# Shaping a nanobody against PqqD

A tyrosine stands out from a strand of bacterial coenzyme PQQ synthesis protein D (PqqD), the target here, beside a helical surface of oily and polar side chains. Every structure and binding effect described below is computed rather than measured.

Target sequence: MQTTFSEALHSNRNRLIRRTKDAISTELDGETVILNIDTGIYSGLDQVGTTIWNTLAEPATFFNLKERIMADYEVSEQRCSDDLCAFLDELLKNRLITLDDGETA

Starting nanobody: QVQLQESGGGLVQAGGSLRLSCAASGNILSYGSMGWYRQAPGKEREFVAAIYGKHMTAYADSVKGRFTISRDNAKNTVYLQMNSLKPEDTAVYYCASLDNNYWGQGTQVTVSS

This is the structural model for those sequences.
Amino acid sequence: MQTTFSEALHSNRNRLIRRTKDAISTELDGETVILNIDTGIYSGLDQVGTTIWNTLAEPATFFNLKERIMADYEVSEQRCSDDLCAFLDELLKNRLITLDDGETA
Amino acid sequence: QVQLQESGGGLVQAGGSLRLSCAASGNILSYGSMGWYRQAPGKEREFVAAIYGKHMTAYADSVKGRFTISRDNAKNTVYLQMNSLKPEDTAVYYCASLDNNYWGQGTQVTVSS
Repeated sequence: MQTTFSEALHSNRNRLIRRTKDAISTELDGETVILNIDTGIYSGLDQVGTTIWNTLAEPATFFNLKERIMADYEVSEQRCSDDLCAFLDELLKNRLITLDDGETA
Repeated sequence: QVQLQESGGGLVQAGGSLRLSCAASGNILSYGSMGWYRQAPGKEREFVAAIYGKHMTAYADSVKGRFTISRDNAKNTVYLQMNSLKPEDTAVYYCASLDNNYWGQGTQVTVSS
């Protein structure tokens, strides 16, 4: 059974999102390259992805990330939410972030 | 529902270049996630590169800096530009729709020393 990022957020929107400890990144000219040292996979992020990644230098909620994007870019709230959710799902699938389970005892 | 057709494979000398194309038919999202995998004889299929939505790409360490994935949404086509090819790159290369788990037939790339 797979849980998408969207499905996980429906249960608790205050969950913290954080970079994995296996991710090493560098930024050049507003773009980011991330190496996951466990998988050996390099991920490249454009300027928008870099903004999100930089915000995750400290753990953040989905709403923190959305607020940062909407402060920097002209986008509707709904489109921002949809695009952000899809992007975070890809980061999660590539083991670049983790999502705290706010429902654990 | 989606058919994927790879092309552009062939025989090339080490150090050479090839560009693979993956034409999609059917309905795929303009910013869906697409990938390239490869399988050499006697080995498991391995990840090569992916393009995820609008903002992220990924590459296996063995091809980073030599291969570039790109997409032309108007042509519903994903490309893999392969430079500085090595004999170790010899494999059948498969295009995949990662969102729907659809796979192409594969195209043979052979790199001679």

Numbering is sequential along each chain and follows no antibody scheme. That tyrosine is the target's Tyr42. In the starting design, binder residues Tyr59, Thr57 and His55 of the CDR2 loop pair their backbones with target Tyr42, Gly44 and Asp46, while binder Tyr52 and Met56 reach the helix around target Glu90.

## The strand and its neighboring helix

What does Y59R do at the end of CDR2?

Result: Predicted affinity rises, and the change is kept. Binder Arg59 retains the backbone hydrogen bond to target Tyr42 and also lies against that residue, perhaps because a long, flexible cation suits an aromatic ring.

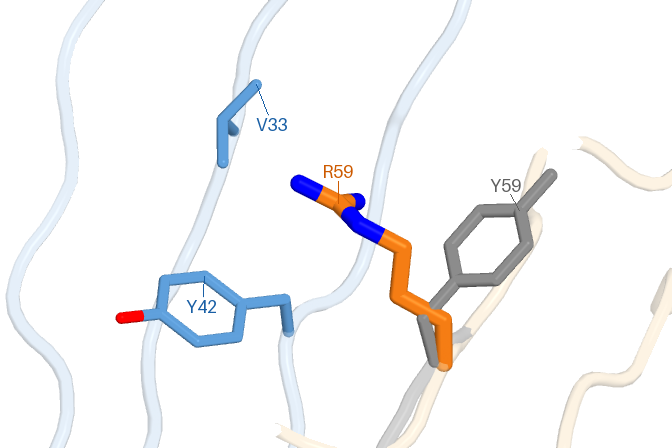
Y59R beside target Val33 and Tyr42, with the old side chain in gray, the new one in orange and target residues in blue. These views use one predicted model apiece and draw its polar contacts as dashes; the text follows the consensus of the predictions, so the two can differ.

What follows from adding Y52W+A58S in the same loop?

Result: The candidate ranks far better and becomes the best design so far. Binder Trp52 offers a broader ring to the same target partners, Glu90 and Asn94, while Ser58 settles against target Ser43, which alanine only grazed. Binder Asp99 also loses its like-charge approach to Glu90. Neither change can take sole credit.

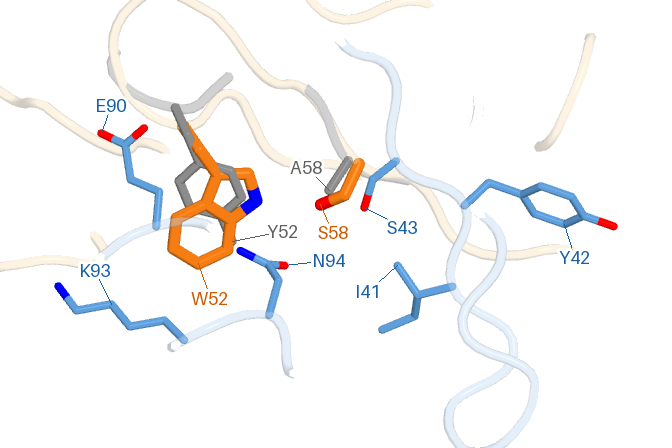
Y52W+A58S with target Ser43, Glu90, Asn94 and their neighbors.

How do smaller side chains fare in S58G+R59S?

Result: They are computed to be strongly unfavorable. No reliable pose emerges, so it is only an inference that the binder misses its packing against target Ser43 and Tyr42.

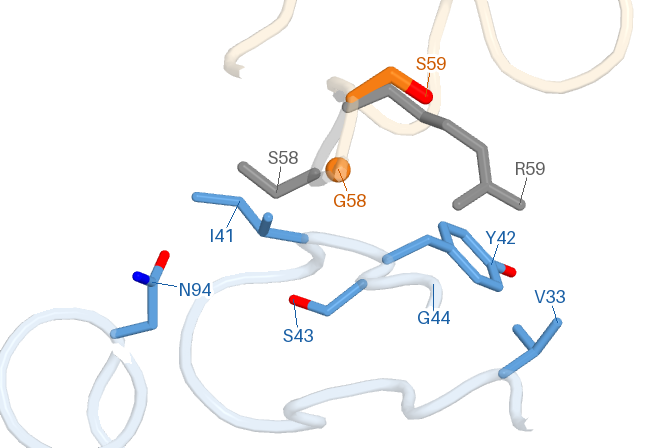
S58G+R59S laid onto the earlier pose, near target Tyr42, Ser43 and Gly44.

## The middle of CDR2 and the strand pairing

What happens when H55R brings in a positive charge?

Result: Predicted affinity falls sharply. Binder Arg55 keeps the backbone pairing and the packing on target Asp46, Val48 and Phe87, but trades histidine's other hydrogen bond to Asp46 for a salt bridge. This partly oily spot may suit a ring better than a long, charged chain.

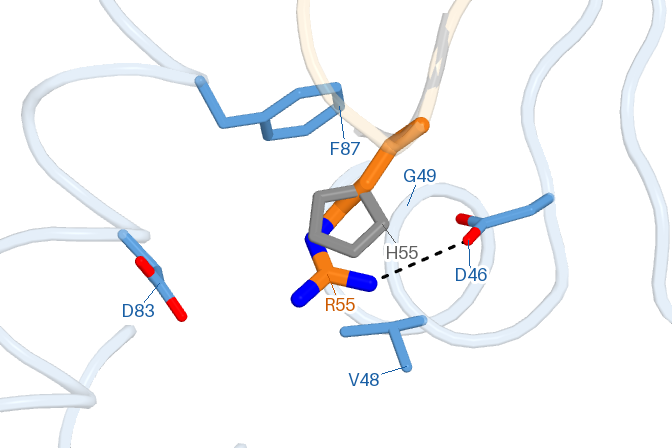
H55R among target Asp46, Val48, Asp83 and Phe87.

And what of M56L+R59G?

Result: This candidate ranks far worse and cannot be placed with confidence. Binder Met56 had nestled among target Ser43, Leu45, Glu90, Leu91 and Asn94. Branched leucine may fit there poorly, but losing the Arg59 side chain could equally be responsible.

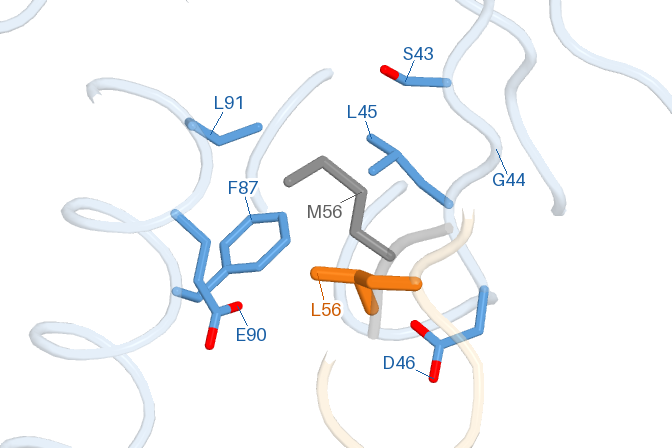
M56L laid onto the earlier pose, near target Leu45, Phe87, Glu90 and Leu91.

Where does R59W+N101D lead?

Result: The pair is computed to be favorable and joins the best design so far. Binder Trp59 keeps the backbone bond and spreads across target Tyr42, Ser43 and Gly44, while framework residues Asp61 and Lys64 gain hydrogen bonds to Tyr42. Position 101, in CDR3, has no lasting target contact before or after, so tryptophan is the likelier cause, though it is not isolated.

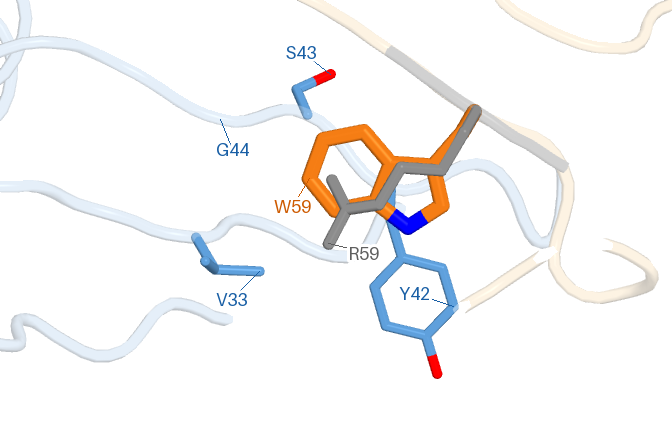
R59W beside target Val33, Tyr42, Ser43 and Gly44.

How does H55N+D99Q compare?

Result: It ranks worse. Binder Asn55 preserves the hydrogen bonds to target Asp46 but no longer reaches Val48, and CDR3 position 99 still lacks a steady partner. The lost nonpolar contact is a plausible cost.

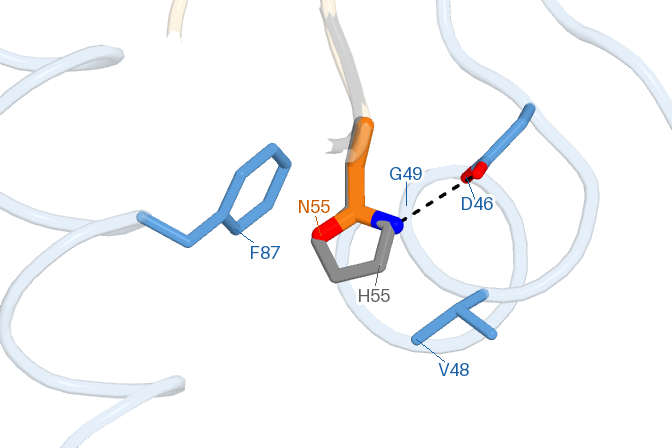
H55N with target Asp46, Val48, Gly49 and Phe87.

## The helix face

What does W52K+G53N do early in CDR2?

Result: Predicted affinity is about level, and the pair is not adopted. Binder Lys52 still rests on target Glu90 and now hydrogen-bonds to Asn94. Binder Asn53 meets target Phe87 and Glu90, where glycine hardly made contact, which may offset the missing ring.

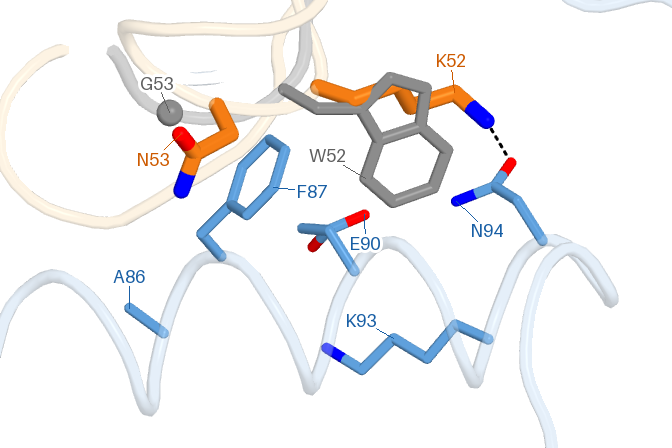
W52K+G53N beside target Phe87, Glu90 and Asn94.

Suppose the changes are W52N+W59Y instead?

Result: The candidate ranks far worse. Without a dependable pose its contacts cannot be read, though replacing both tryptophans presumably removes packing surface from the target's helix and strand together.

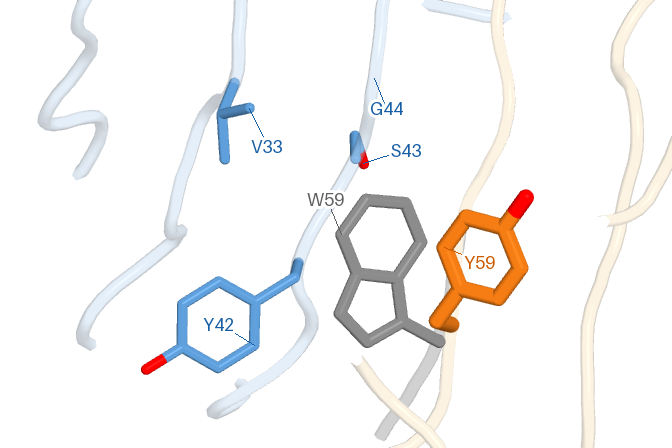
W59Y near target Val33, Tyr42, Ser43 and Gly44.

What about S33L+D99E, in CDR1 and CDR3?

Result: Predicted affinity falls. Binder Leu33 gives up serine's faint touch on target Glu90, while the longer Glu99 reaches target Lys93 and forms a salt bridge. These contacts do not explain the decline.

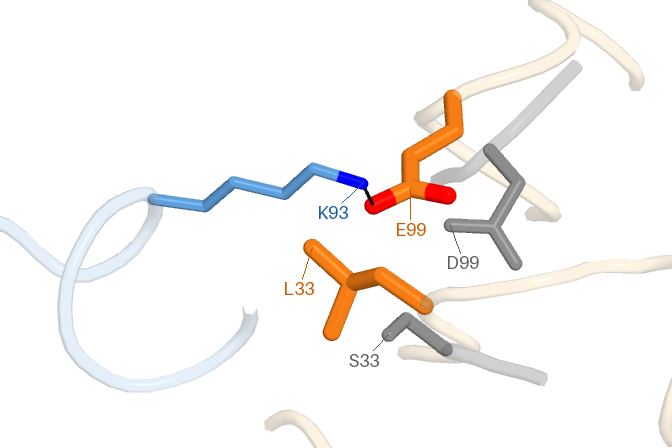
S33L+D99E with target Lys93, the old binder laid onto the new pose.

How does exchanging one aromatic ring for another, in W52Y+W59Y, turn out?

Result: It is computed to be strongly unfavorable. Binder Tyr52 keeps its packing and adds a hydrogen bond to target Asn94, but Tyr59 holds only the backbone bond to target Tyr42. Binder Asp99 also sits near target Glu90 again. Lost strand packing and renewed repulsion may outweigh the hydrogen bonds gained.

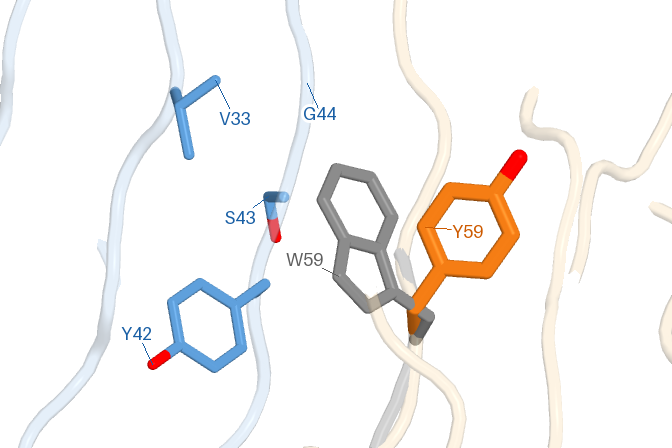
W59Y shown with target Val33 and Tyr42 through Gly44.

## Between strand and helix

What comes of H55L+W59S?

Result: Predicted affinity drops steeply, and no trustworthy pose is found. Leucine's side chain cannot hydrogen-bond to target Asp46, and serine cannot cover the strand as tryptophan does. Either loss could matter.

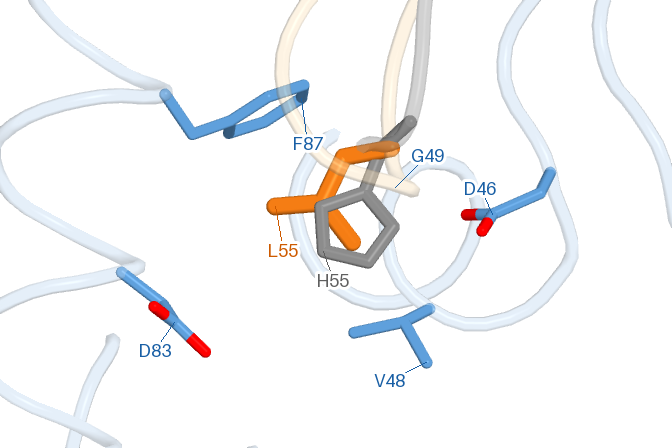
H55L among target Asp46, Val48, Asp83 and Phe87.

Does T57L+S58N make a difference?

Result: The ranking is essentially unchanged, and the best design so far stays. Binder Leu57 keeps the bond to target Gly44, as expected of a backbone contact. Binder Asn58 still touches target Ser43, adding packing on Ile41 and a hydrogen bond to Asn94 without evident net gain.

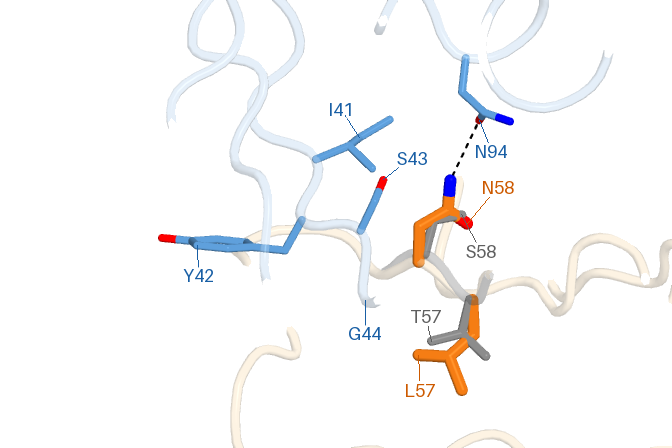
T57L+S58N beside target Ile41, Ser43, Gly44 and Asn94.

What if W52L+M56F shifts the aromatic bulk along the loop?

Result: This ranks far worse. Binder Phe56 extends methionine's contacts to target Phe87, Asn94 and Leu96, but Leu52 loses Asn94. Binder Ser58 leaves target Ser43, and binder Asp99 again approaches target Glu90. The rigid ring may unsettle the fit, although the missing tryptophan could also be the cause.

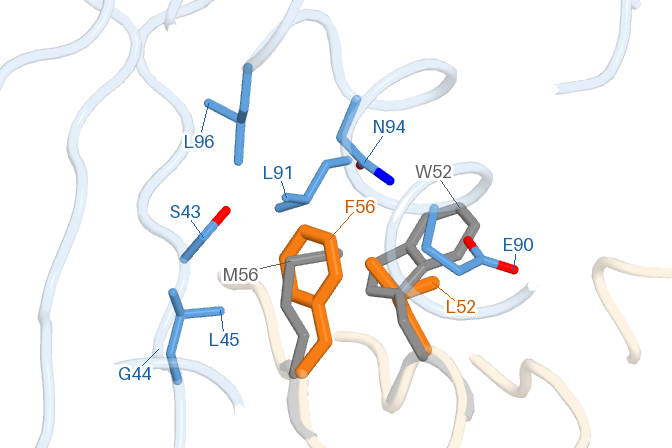
W52L+M56F with target Leu45, Glu90, Leu91, Asn94 and Leu96.

What does S58F do on its own?

Result: Predicted affinity falls a long way. Binder Phe58 reaches beyond target Ser43 to Glu90 and Asn94. Meanwhile binder Trp52 shifts from Asn94 toward target Ala86 and Phe87, and binder Lys54 loses its salt bridge to target Asp83. The new ring appears to crowd its neighbors out of place.

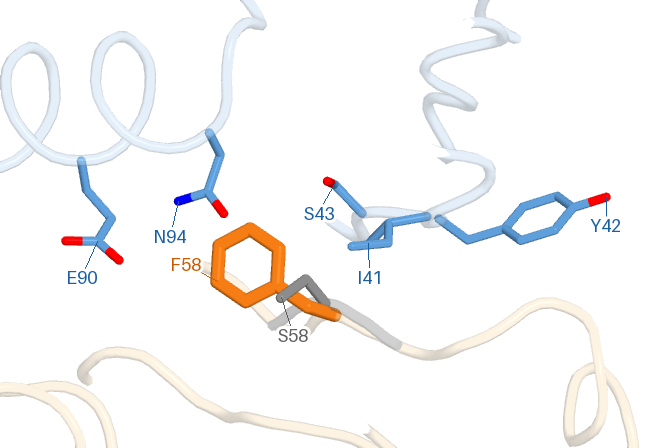
S58F near target Ser43, Glu90 and Asn94.

How does S58E+D99N fare?

Result: The pair is computed to be unfavorable. Binder Glu58 adds target Ile41 and Asn94 to its contact with Ser43, while binder Asn99 merely brushes target Lys93. Confining a charge with no partner at position 58 is one possible cost.

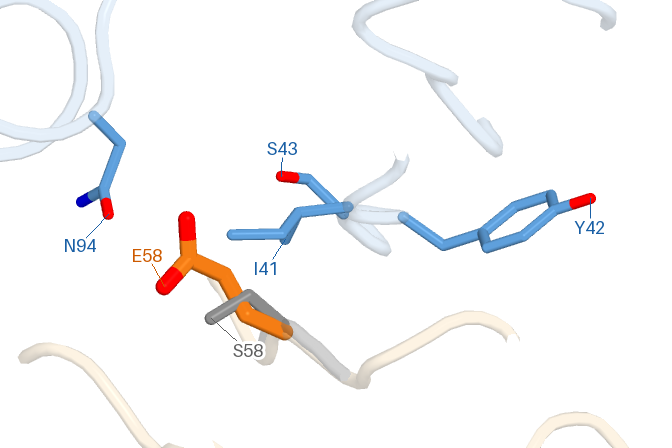
S58E beside target Ile41, Tyr42, Ser43 and Asn94.

What is the effect of H55Y+T57R?

Result: Predicted affinity holds roughly steady, and neither change is carried forward. Both backbone bonds persist. Binder Tyr55 loses histidine's additional hydrogen bond to target Asp46 yet still lies against Asp46, Val48 and Phe87, suggesting that another ring can serve here, at least alongside Arg57.

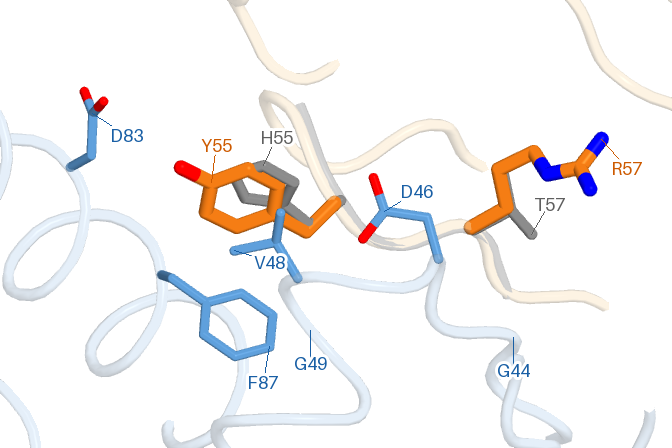
H55Y+T57R with target Gly44, Asp46, Val48 and Phe87.

## The whole interface

The best design overall carries Y52W+A58S+Y59W+N101D. It ranks far better than the start, and its interface is predicted with confidence.

Final sequence: QVQLQESGGGLVQAGGSLRLSCAASGNILSYGSMGWYRQAPGKEREFVAAIWGKHMTSWADSVKGRFTISRDNAKNTVYLQMNSLKPEDTAVYYCASLDNDYWGQGTQVTVSS

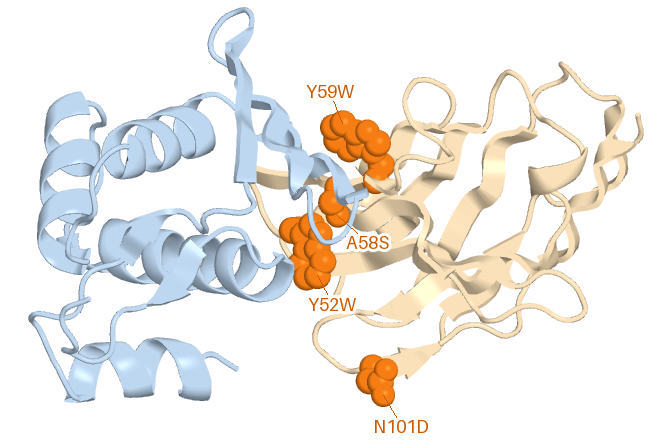
The final complex, with the target in pale blue, the binder in pale orange and side chains that differ from the start as orange spheres.

So what does this target want? The predictions favor a CDR2 whose backbone at positions 55, 57 and 59 pairs with target Asp46, Gly44 and Tyr42. They favor a broad tryptophan at binder position 59 to cover the strand, with framework Asp61 and Lys64 also holding Tyr42. Against the target's helices they favor binder Trp52, flexible Met56 and a positive Lys54 near target Asp83, although lysine at 52 does about as well when paired with Asn53.

Binder position 55 appears to suit a ring, histidine or possibly tyrosine. Position 58 suits a small, neutral polar side chain, while 57 tolerates quite different ones. The clearest things to avoid are arginine at 55 and phenylalanine at 58. Candidates that shrink position 59 or replace Met56 also rank poorly, though always alongside another change. An added salt bridge or wider contact does not by itself ensure higher predicted affinity.